# Designing a minibinder against immunity protein 53

How can a small protein grip a surface that mixes exposed backbone, greasy side chains and charge? This site on immunity protein 53, from a polymorphic toxin system of the Chryseobacterium group, presents all three along a β-strand and its neighbouring helices. Burying hydrophobic groups is favourable, but polar groups that lose water need new partners.

Target sequence: MKLDIDIQNVIEFIIYSLPEDSILKCNLENISPGKWHSKAYYQFVDSTHANTPGSKWIFKENIILEHPKLGTLVLDILEKDQLGGIEFYELL

Starting binder: MHRRTLILDISEEQVQEVADWAEENGFELVGVYDGKSYSAEKEAADGGETMVLEVRDGLLTLTAESSRPISRETFELQLRLLRLLRQ

Predicted starting complex, target first:
Amino acid sequence: MKLDIDIQNVIEFIIYSLPEDSILKCNLENISPGKWHSKAYYQFVDSTHANTPGSKWIFKENIILEHPKLGTLVLDILEKDQLGGIEFYELL
Amino acid sequence: MHRRTLILDISEEQVQEVADWAEENGFELVGVYDGKSYSAEKEAADGGETMVLEVRDGLLTLTAESSRPISRETFELQLRLLRLLRQ
């Protein structure tokens, strides 16, 4: 059975779960659609040449959340508090 | 600098449960704010990795920071707390 994941619903959960003063929260309100990079990873930002000068993917930190249906989410947060992608830990 | 933060909503009943867990796992209380809000810290023996646990207004955060990639042991500690509190 294949899990049907509504990414917009996941984004809304993330927004709800973040502290009120989170800059990431503001950046999520109009985030552009991404695409599945693998069965367990949904990517919003091109990771070509990640963490090198000029790349859009400059890693900043992870945030771990617990989704009531999907389980553990690990977020890749990039510089300027942009959401790079979501790892669905339970699907690895 | 490497950082990984667990963020979790917790109930009032879980506030003391988290405090007890923190004490059992080597955290030291560093602040108490309003009777149900507190912070605690733990530092790796070599001083290279620190963890800060905060509980405030029903929100738990457990942040690990290090000049090196966050250790597997610290990630597993964050997951153990998550599993303890999972409903």
């Amino acid at each position: 059975m294949k899990l049907d994941i509504d990414i917009q619903n996941v984004i809304e959960f993330i927004i709800y779960s973040l502290p009120e003063d989170s800059i990431l929260k503001c950046n999520l309100e109009n985030i552009s659609p991404g695409k599945w990079h693998s069965k367990a990873y949904y990517q919003f930002v091109d990771s070509t040449h990640a963490n090198t000068p000029g790349s859009k993917w400059i890693f900043k930190e992870n945030i771990i959340l617990e989704h009531p249906k999907l389980g553990t989410l690990v977020l890749d947060i990039l510089e300027k508090d942009q959401l790079g992608g979501i790892e669905f830990y339970e699907l690895l | 600098m490497h950082r990984r933060t667990l963020i979790l909503d917790i109930s009032e009943e879980q506030v003391q449960e988290v405090a007890d867990w923190a004490e059992e796992n080597g955290f030291e209380l560093v602040g108490v704010y309003d009777g149900k809000s507190y912070s605690a810290e733990k530092e790796a023996a070599d001083g290279g990795e620190t963890m800060v646990l905060e509980v405030r207004d029903g929100l738990l955060t457990l942040t690990a920071e290090s000049s090196r990639p966050i250790s597997r042991e610290t990630f597993e500690l964050q997951l153990r707390l998550l599993r303890l509190l999972r409903q």

All structures and effects on binding described here are computed rather than measured.

The binder's first strand pairs with the target's strand through the backbones of Arg3, Thr5 and Ile7, while its second helix lies against target Ile64, Glu66 and Tyr89. Target residues are always labelled as such; all others belong to the binder. Each variant is made from and compared with the current lead, initially the starting binder.

## 1. Positions 1, 3 and 86

Glutamate in place of Met1, asparagine in place of Arg3 and tyrosine in place of Arg86 give a large predicted loss. No reliable pose emerges. In the lead, Arg3 forms a salt bridge with target Glu61, and Arg86 with target Glu66 and Glu90, so removing both positive charges plausibly contributes.

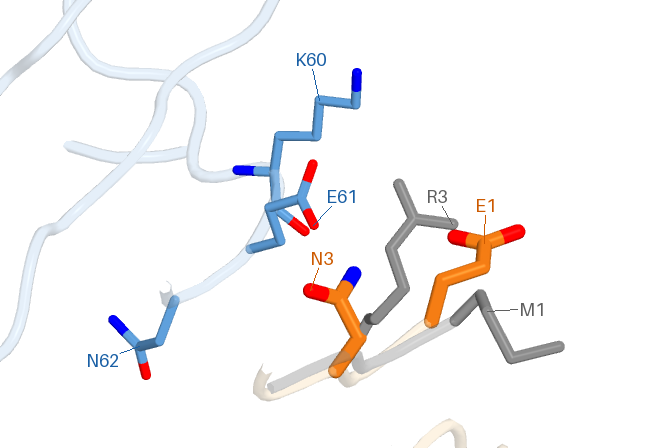
Asparagine 3 and glutamate 1 (orange; old side chains gray), laid onto the earlier pose near target Lys60, Glu61 and Asn62 (blue). The close-ups each come from a single predicted structure, whose polar contacts are dashed; the description keeps to bonds found in a majority of the models.

## 2. Positions 4, 27 and 68

Isoleucine in place of Arg4, proline in place of Phe27 and glutamate in place of Arg68 bring a predicted gain, and all are carried forward. Ile4 still touches target Asn62 and Ile64, without arginine's hydrogen bond, and the two loop positions make no lasting contact. Leu59 now meets target Pro19, but Arg86 loses its salt bridges. These mixed changes do not clearly explain the gain.

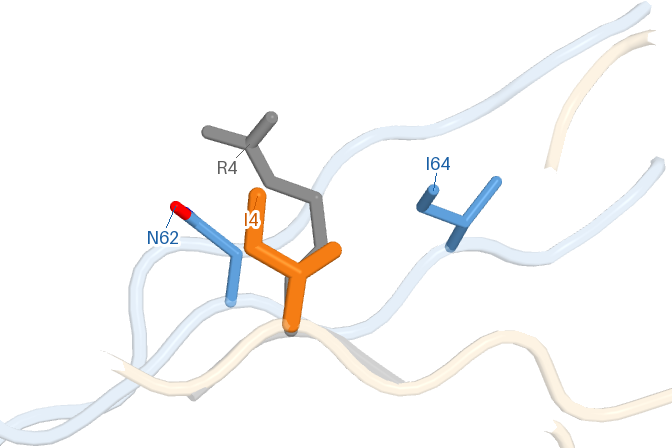
Isoleucine in place of Arg4, beside target Asn62 and Ile64.

## 3. Positions 3, 7 and 8

With lysine in place of Arg3, valine in place of Ile7 and isoleucine in place of Leu8, the predicted loss is large. Lys3 preserves the salt bridge, and the strands stay paired. Val7 touches target Leu65 instead of target Ile63, while position 8 loses a faint contact with target Glu66. Altered packing may matter, although the changes look small for such an effect.

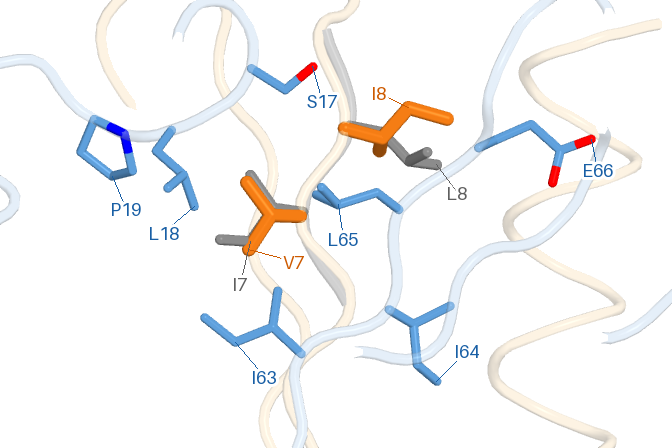
Valine 7 and isoleucine 8, with target Ile63, Ile64, Leu65 and Glu66.

## 4. Positions 75 and 82

Tyrosine in place of Phe75 and histidine in place of Leu82 produce a large predicted loss. The binder cannot be placed with confidence. In the lead's helix, Phe75 covers target Ile64 and Tyr89, and Leu82 rests against target Glu66 and Thr72. Both mutations add polar groups that may be costly to bury.

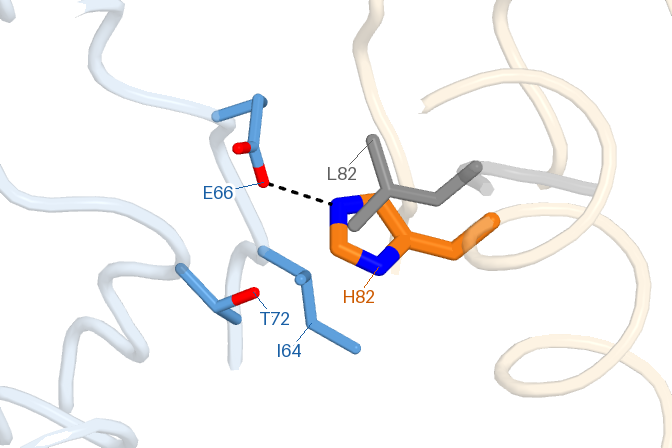
Histidine in place of Leu82, near target Ile64, Glu66 and Thr72.

## 5. Positions 6, 59 and 75

Methionine in place of Leu6, serine in place of Leu59 and tryptophan in place of Phe75 cause a large predicted loss. Met6 retains contact with target Ile64, but the short Ser59 no longer reaches target Pro19. Trp75 leaves target Tyr89 and picks up target Asn62 and Val74. Ile7 and Gln78 also lose packing, suggesting that the larger ring disturbs the fit.

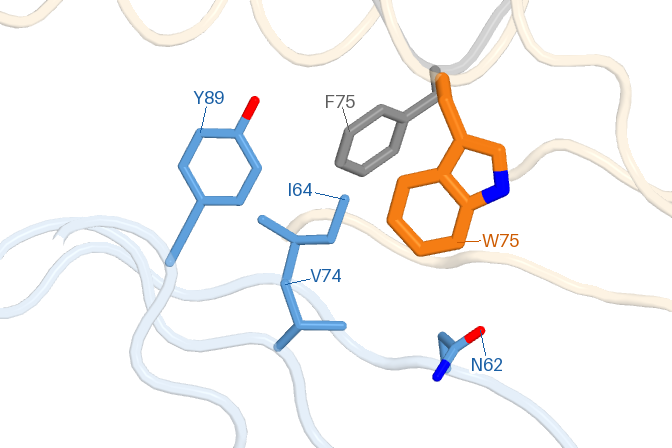
Tryptophan in place of Phe75, among target Asn62, Ile64, Val74 and Tyr89.

## 6. Positions 78 and 82

Isoleucine in place of Gln78 and glycine in place of Leu82 leave predicted binding essentially unchanged, so the lead stays. These helix positions now only graze target Ile64 and Glu66, respectively. New packing by Leu8 and Leu79, and a restored salt bridge from Arg86 to target Glu66, may compensate.

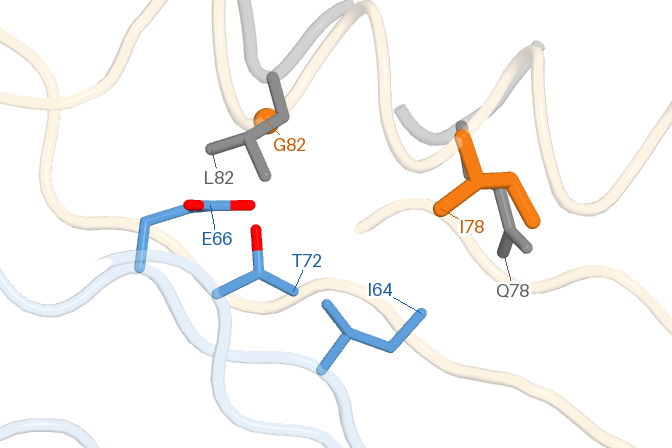
Glycine 82 and isoleucine 78, with target Ile64, Glu66 and Thr72.

## 7. Positions 4, 5 and 82

This variant has leucine in place of Ile4, histidine in place of Thr5 and tyrosine in place of Leu82, and shows a large predicted loss. Its pose is uncertain. Two β-branched residues, which favour strand geometry, disappear from the segment alongside target Asn62 and Ile64. Tyrosine might also crowd target Glu66 and Thr72.

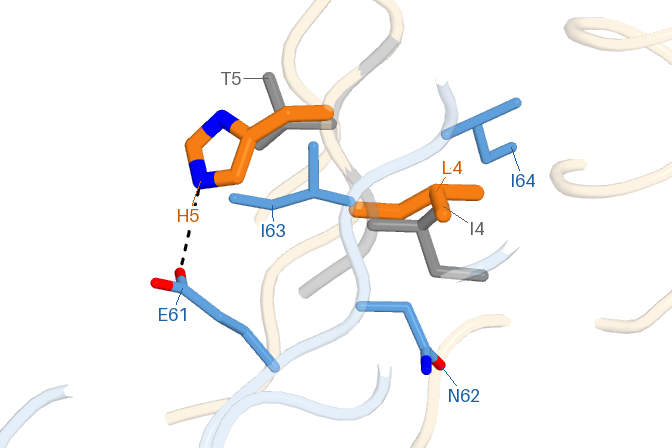
Histidine 5 and leucine 4, with target Glu61 through Ile64.

## 8. Positions 4, 7 and 9

Tyrosine in place of Ile4, valine in place of Ile7 and leucine in place of Asp9 lead to a large predicted loss. There is no dependable pose to interpret. Shortening Ile7, which lies against target Ile63, is shared with variant 3, but neither variant isolates it.

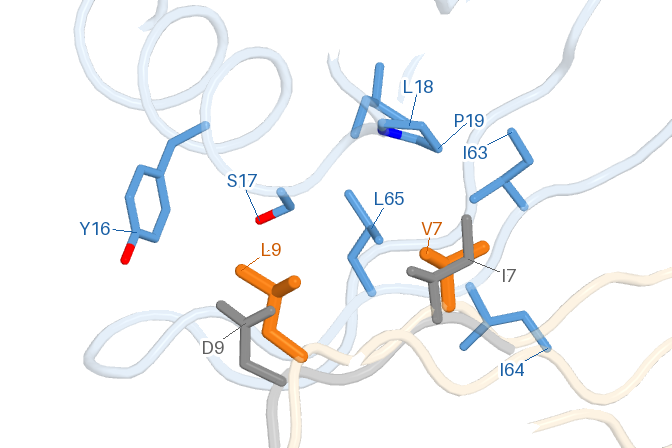
Valine 7 and leucine 9, near target Tyr16, Ile63 and Leu65.

## 9. Positions 3, 59 and 79

For tyrosine in place of Arg3, aspartate in place of Leu59 and lysine in place of Leu79, the result is a large predicted loss. No convincing complex is modelled. Likely costs include losing the salt bridge to target Glu61 and putting charges where leucines covered target Pro19 and Tyr89.

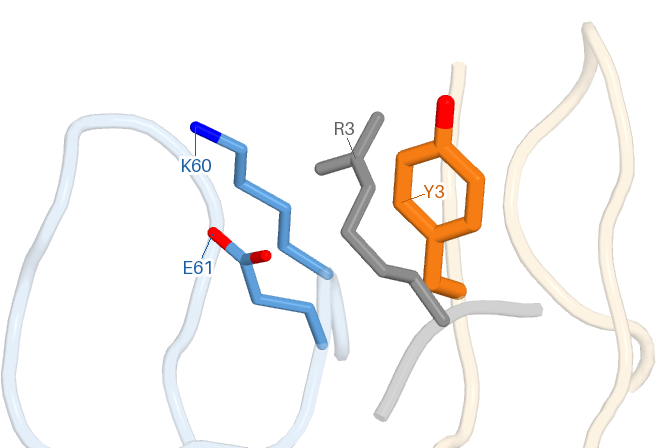
Tyrosine in place of Arg3, by target Lys60 and Glu61.

## 10. Positions 79 and 86

Phenylalanine in place of Leu79 and lysine in place of Arg86 yield a large predicted loss. Lys86 touches target Glu66 as arginine did. Phe79 adds contacts with target Ile64 and Thr72, but Phe75 and Gln78 lose their packing. The new ring appears to gain its contacts at its neighbours' expense.

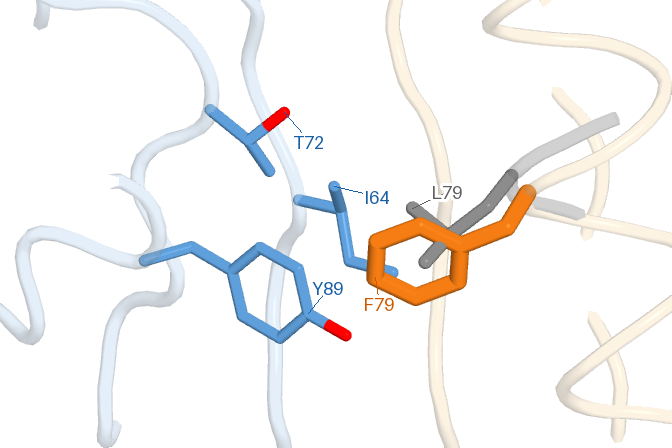
Phenylalanine in place of Leu79, with target Ile64, Thr72 and Tyr89.

## 11. Positions 8, 75 and 82

Tyrosine in place of Leu8, tryptophan in place of Phe75 and tyrosine in place of Leu82 incur a large predicted loss. The binding geometry is unresolved. Three enlarged side chains may overfill the space around target Ile64 and Glu66.

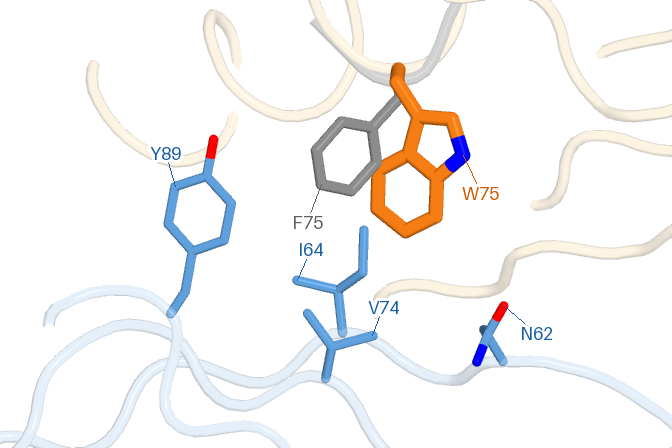
Tryptophan in place of Phe75, laid onto the earlier pose near target Asn62, Ile64, Val74 and Tyr89.

## 12. Positions 9 and 82

Arginine in place of Asp9 and alanine in place of Leu82 give a predicted gain, making this the current lead. Asp9 only brushed target Tyr16. Arg9 lies against it and hydrogen-bonds to the backbones of target Tyr16 and Leu18, despite the nearby positive charge of target Lys25.

Ala82 still touches target Glu66, Leu79 reaches target Ile64, and Arg86 regains both salt bridges. As in variant 6, a small residue at 82 may let the helix settle better, although neither mutation can take sole credit.

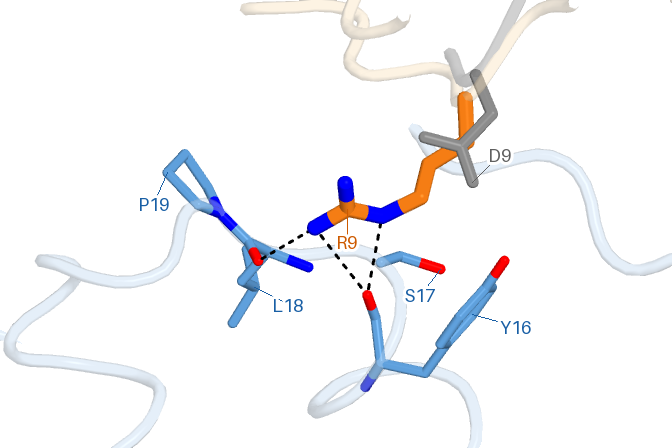
Arginine in place of Asp9, beside target Tyr16 through Pro19.

## 13. Positions 4, 27 and 37

With glutamine in place of Ile4, phenylalanine in place of Pro27 and histidine in place of Ser37, there is a predicted gain, and all three are kept. Gln4 touches target Asn62 and Ile64 as isoleucine did, and neither loop position engages the target. Leu79 and Arg86 actually lose some interactions, so the contacts leave this gain unexplained.

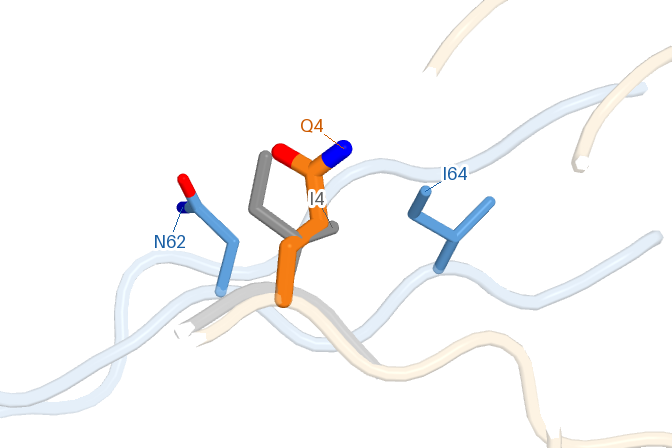
Glutamine in place of Ile4, with target Asn62 and Ile64.

## 14. Positions 6, 75 and 86

Tyrosine in place of Leu6, leucine in place of Phe75 and glutamate in place of Arg86 bring a large predicted loss. Tyr6 adds a hydrogen bond to target Glu66, but Glu86 forfeits the salt bridge there and may be repelled. Leu75 scarcely reaches target Ile64, whereas phenylalanine spanned target Ile64, Val74 and Tyr89. Gln78 and Leu79 lose packing too, so one hydrogen bond seems poor compensation.

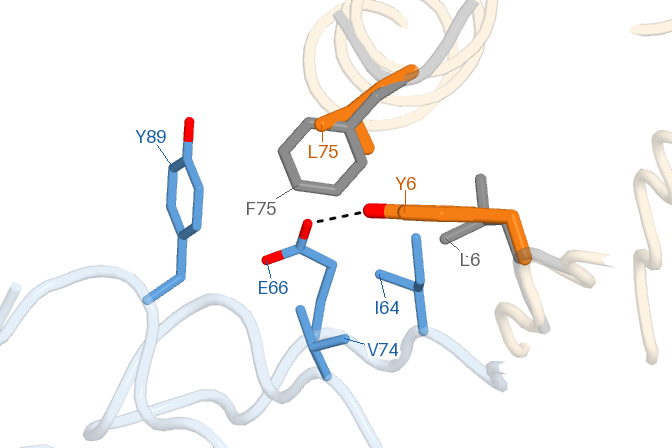
Leucine 75 and tyrosine 6, with target Ile64, Glu66, Val74 and Tyr89.

## 15. Positions 4, 83 and 86

Leucine in place of Gln4, threonine in place of Arg83 and asparagine in place of Arg86 result in a predicted loss. Leu4 keeps the same partners. The likelier cost is the removal of salt bridges from Arg83 to target Glu90 and from Arg86 to target Glu66.

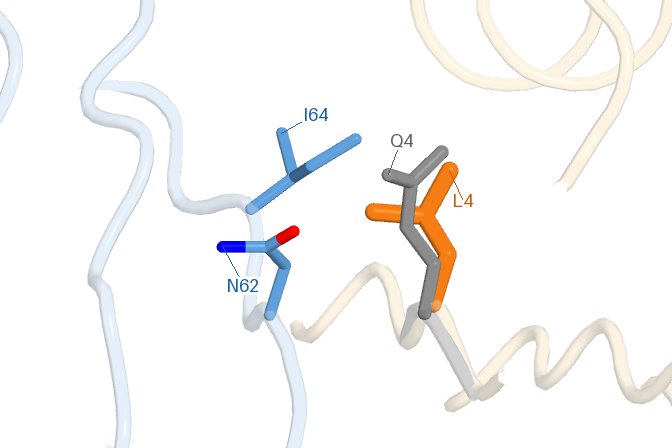
Leucine in place of Gln4, beside target Asn62 and Ile64.

## 16. Positions 3, 5 and 6

Asparagine in place of Arg3, arginine in place of Thr5 and phenylalanine in place of Leu6 produce a large predicted loss. The strands remain paired, Arg5 takes over the salt bridge to target Glu61, and Phe6 adds contact with target Glu66. Gln4 loses touch with target Asn62. The salt bridge's geometry may matter, but the contacts offer no firm explanation.

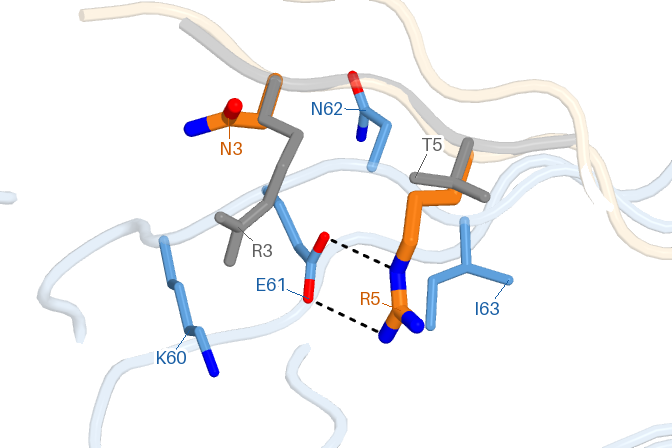
Arginine 5 and asparagine 3, with target Lys60 through Ile63.

## What this target wants from a binder

The best design overall is variant 13: MHRQTLILRISEEQVQEVADWAEENGFELVGVYDGKHYSAEKEAADGGETMVLEVRDGLLTLTAESSEPISRETFELQLRLARLLRQ

It shows a large predicted gain over the start, from which it differs by Gln4, Arg9, His37, Glu68 and Ala82.

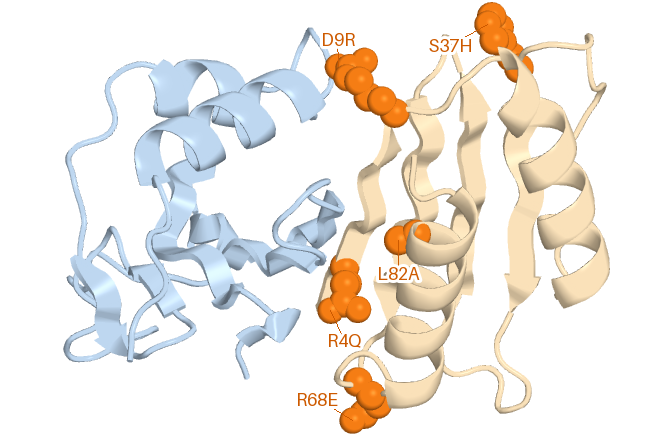
The final complex, with the target pale blue, the binder pale orange and side chains that differ from the start as orange spheres.

The predictions favour a strand paired with target Asn62 and Ile64 through binder positions 3, 5 and 7. Arginines sit at either end, with Arg3 reaching target Glu61 and Arg9 the backbone of target Tyr16 and Leu18. Aliphatic Leu6, Ile7 and Leu59 cover target Ile64, Ile63 and Pro19, respectively.

Along the helix, they favour phenylalanine at 75 over target Ile64, Val74 and Tyr89, leucine at 79, and a small residue at 82. Arginines at 83 and 86 complement target Glu90 and Glu66.

Because the mutations come in groups, these preferences remain inferences. The predicted losses argue against resizing Phe75, putting rings at 79 or 82, shortening Ile7, making Leu59 polar, or removing the arginines that face the target's glutamates.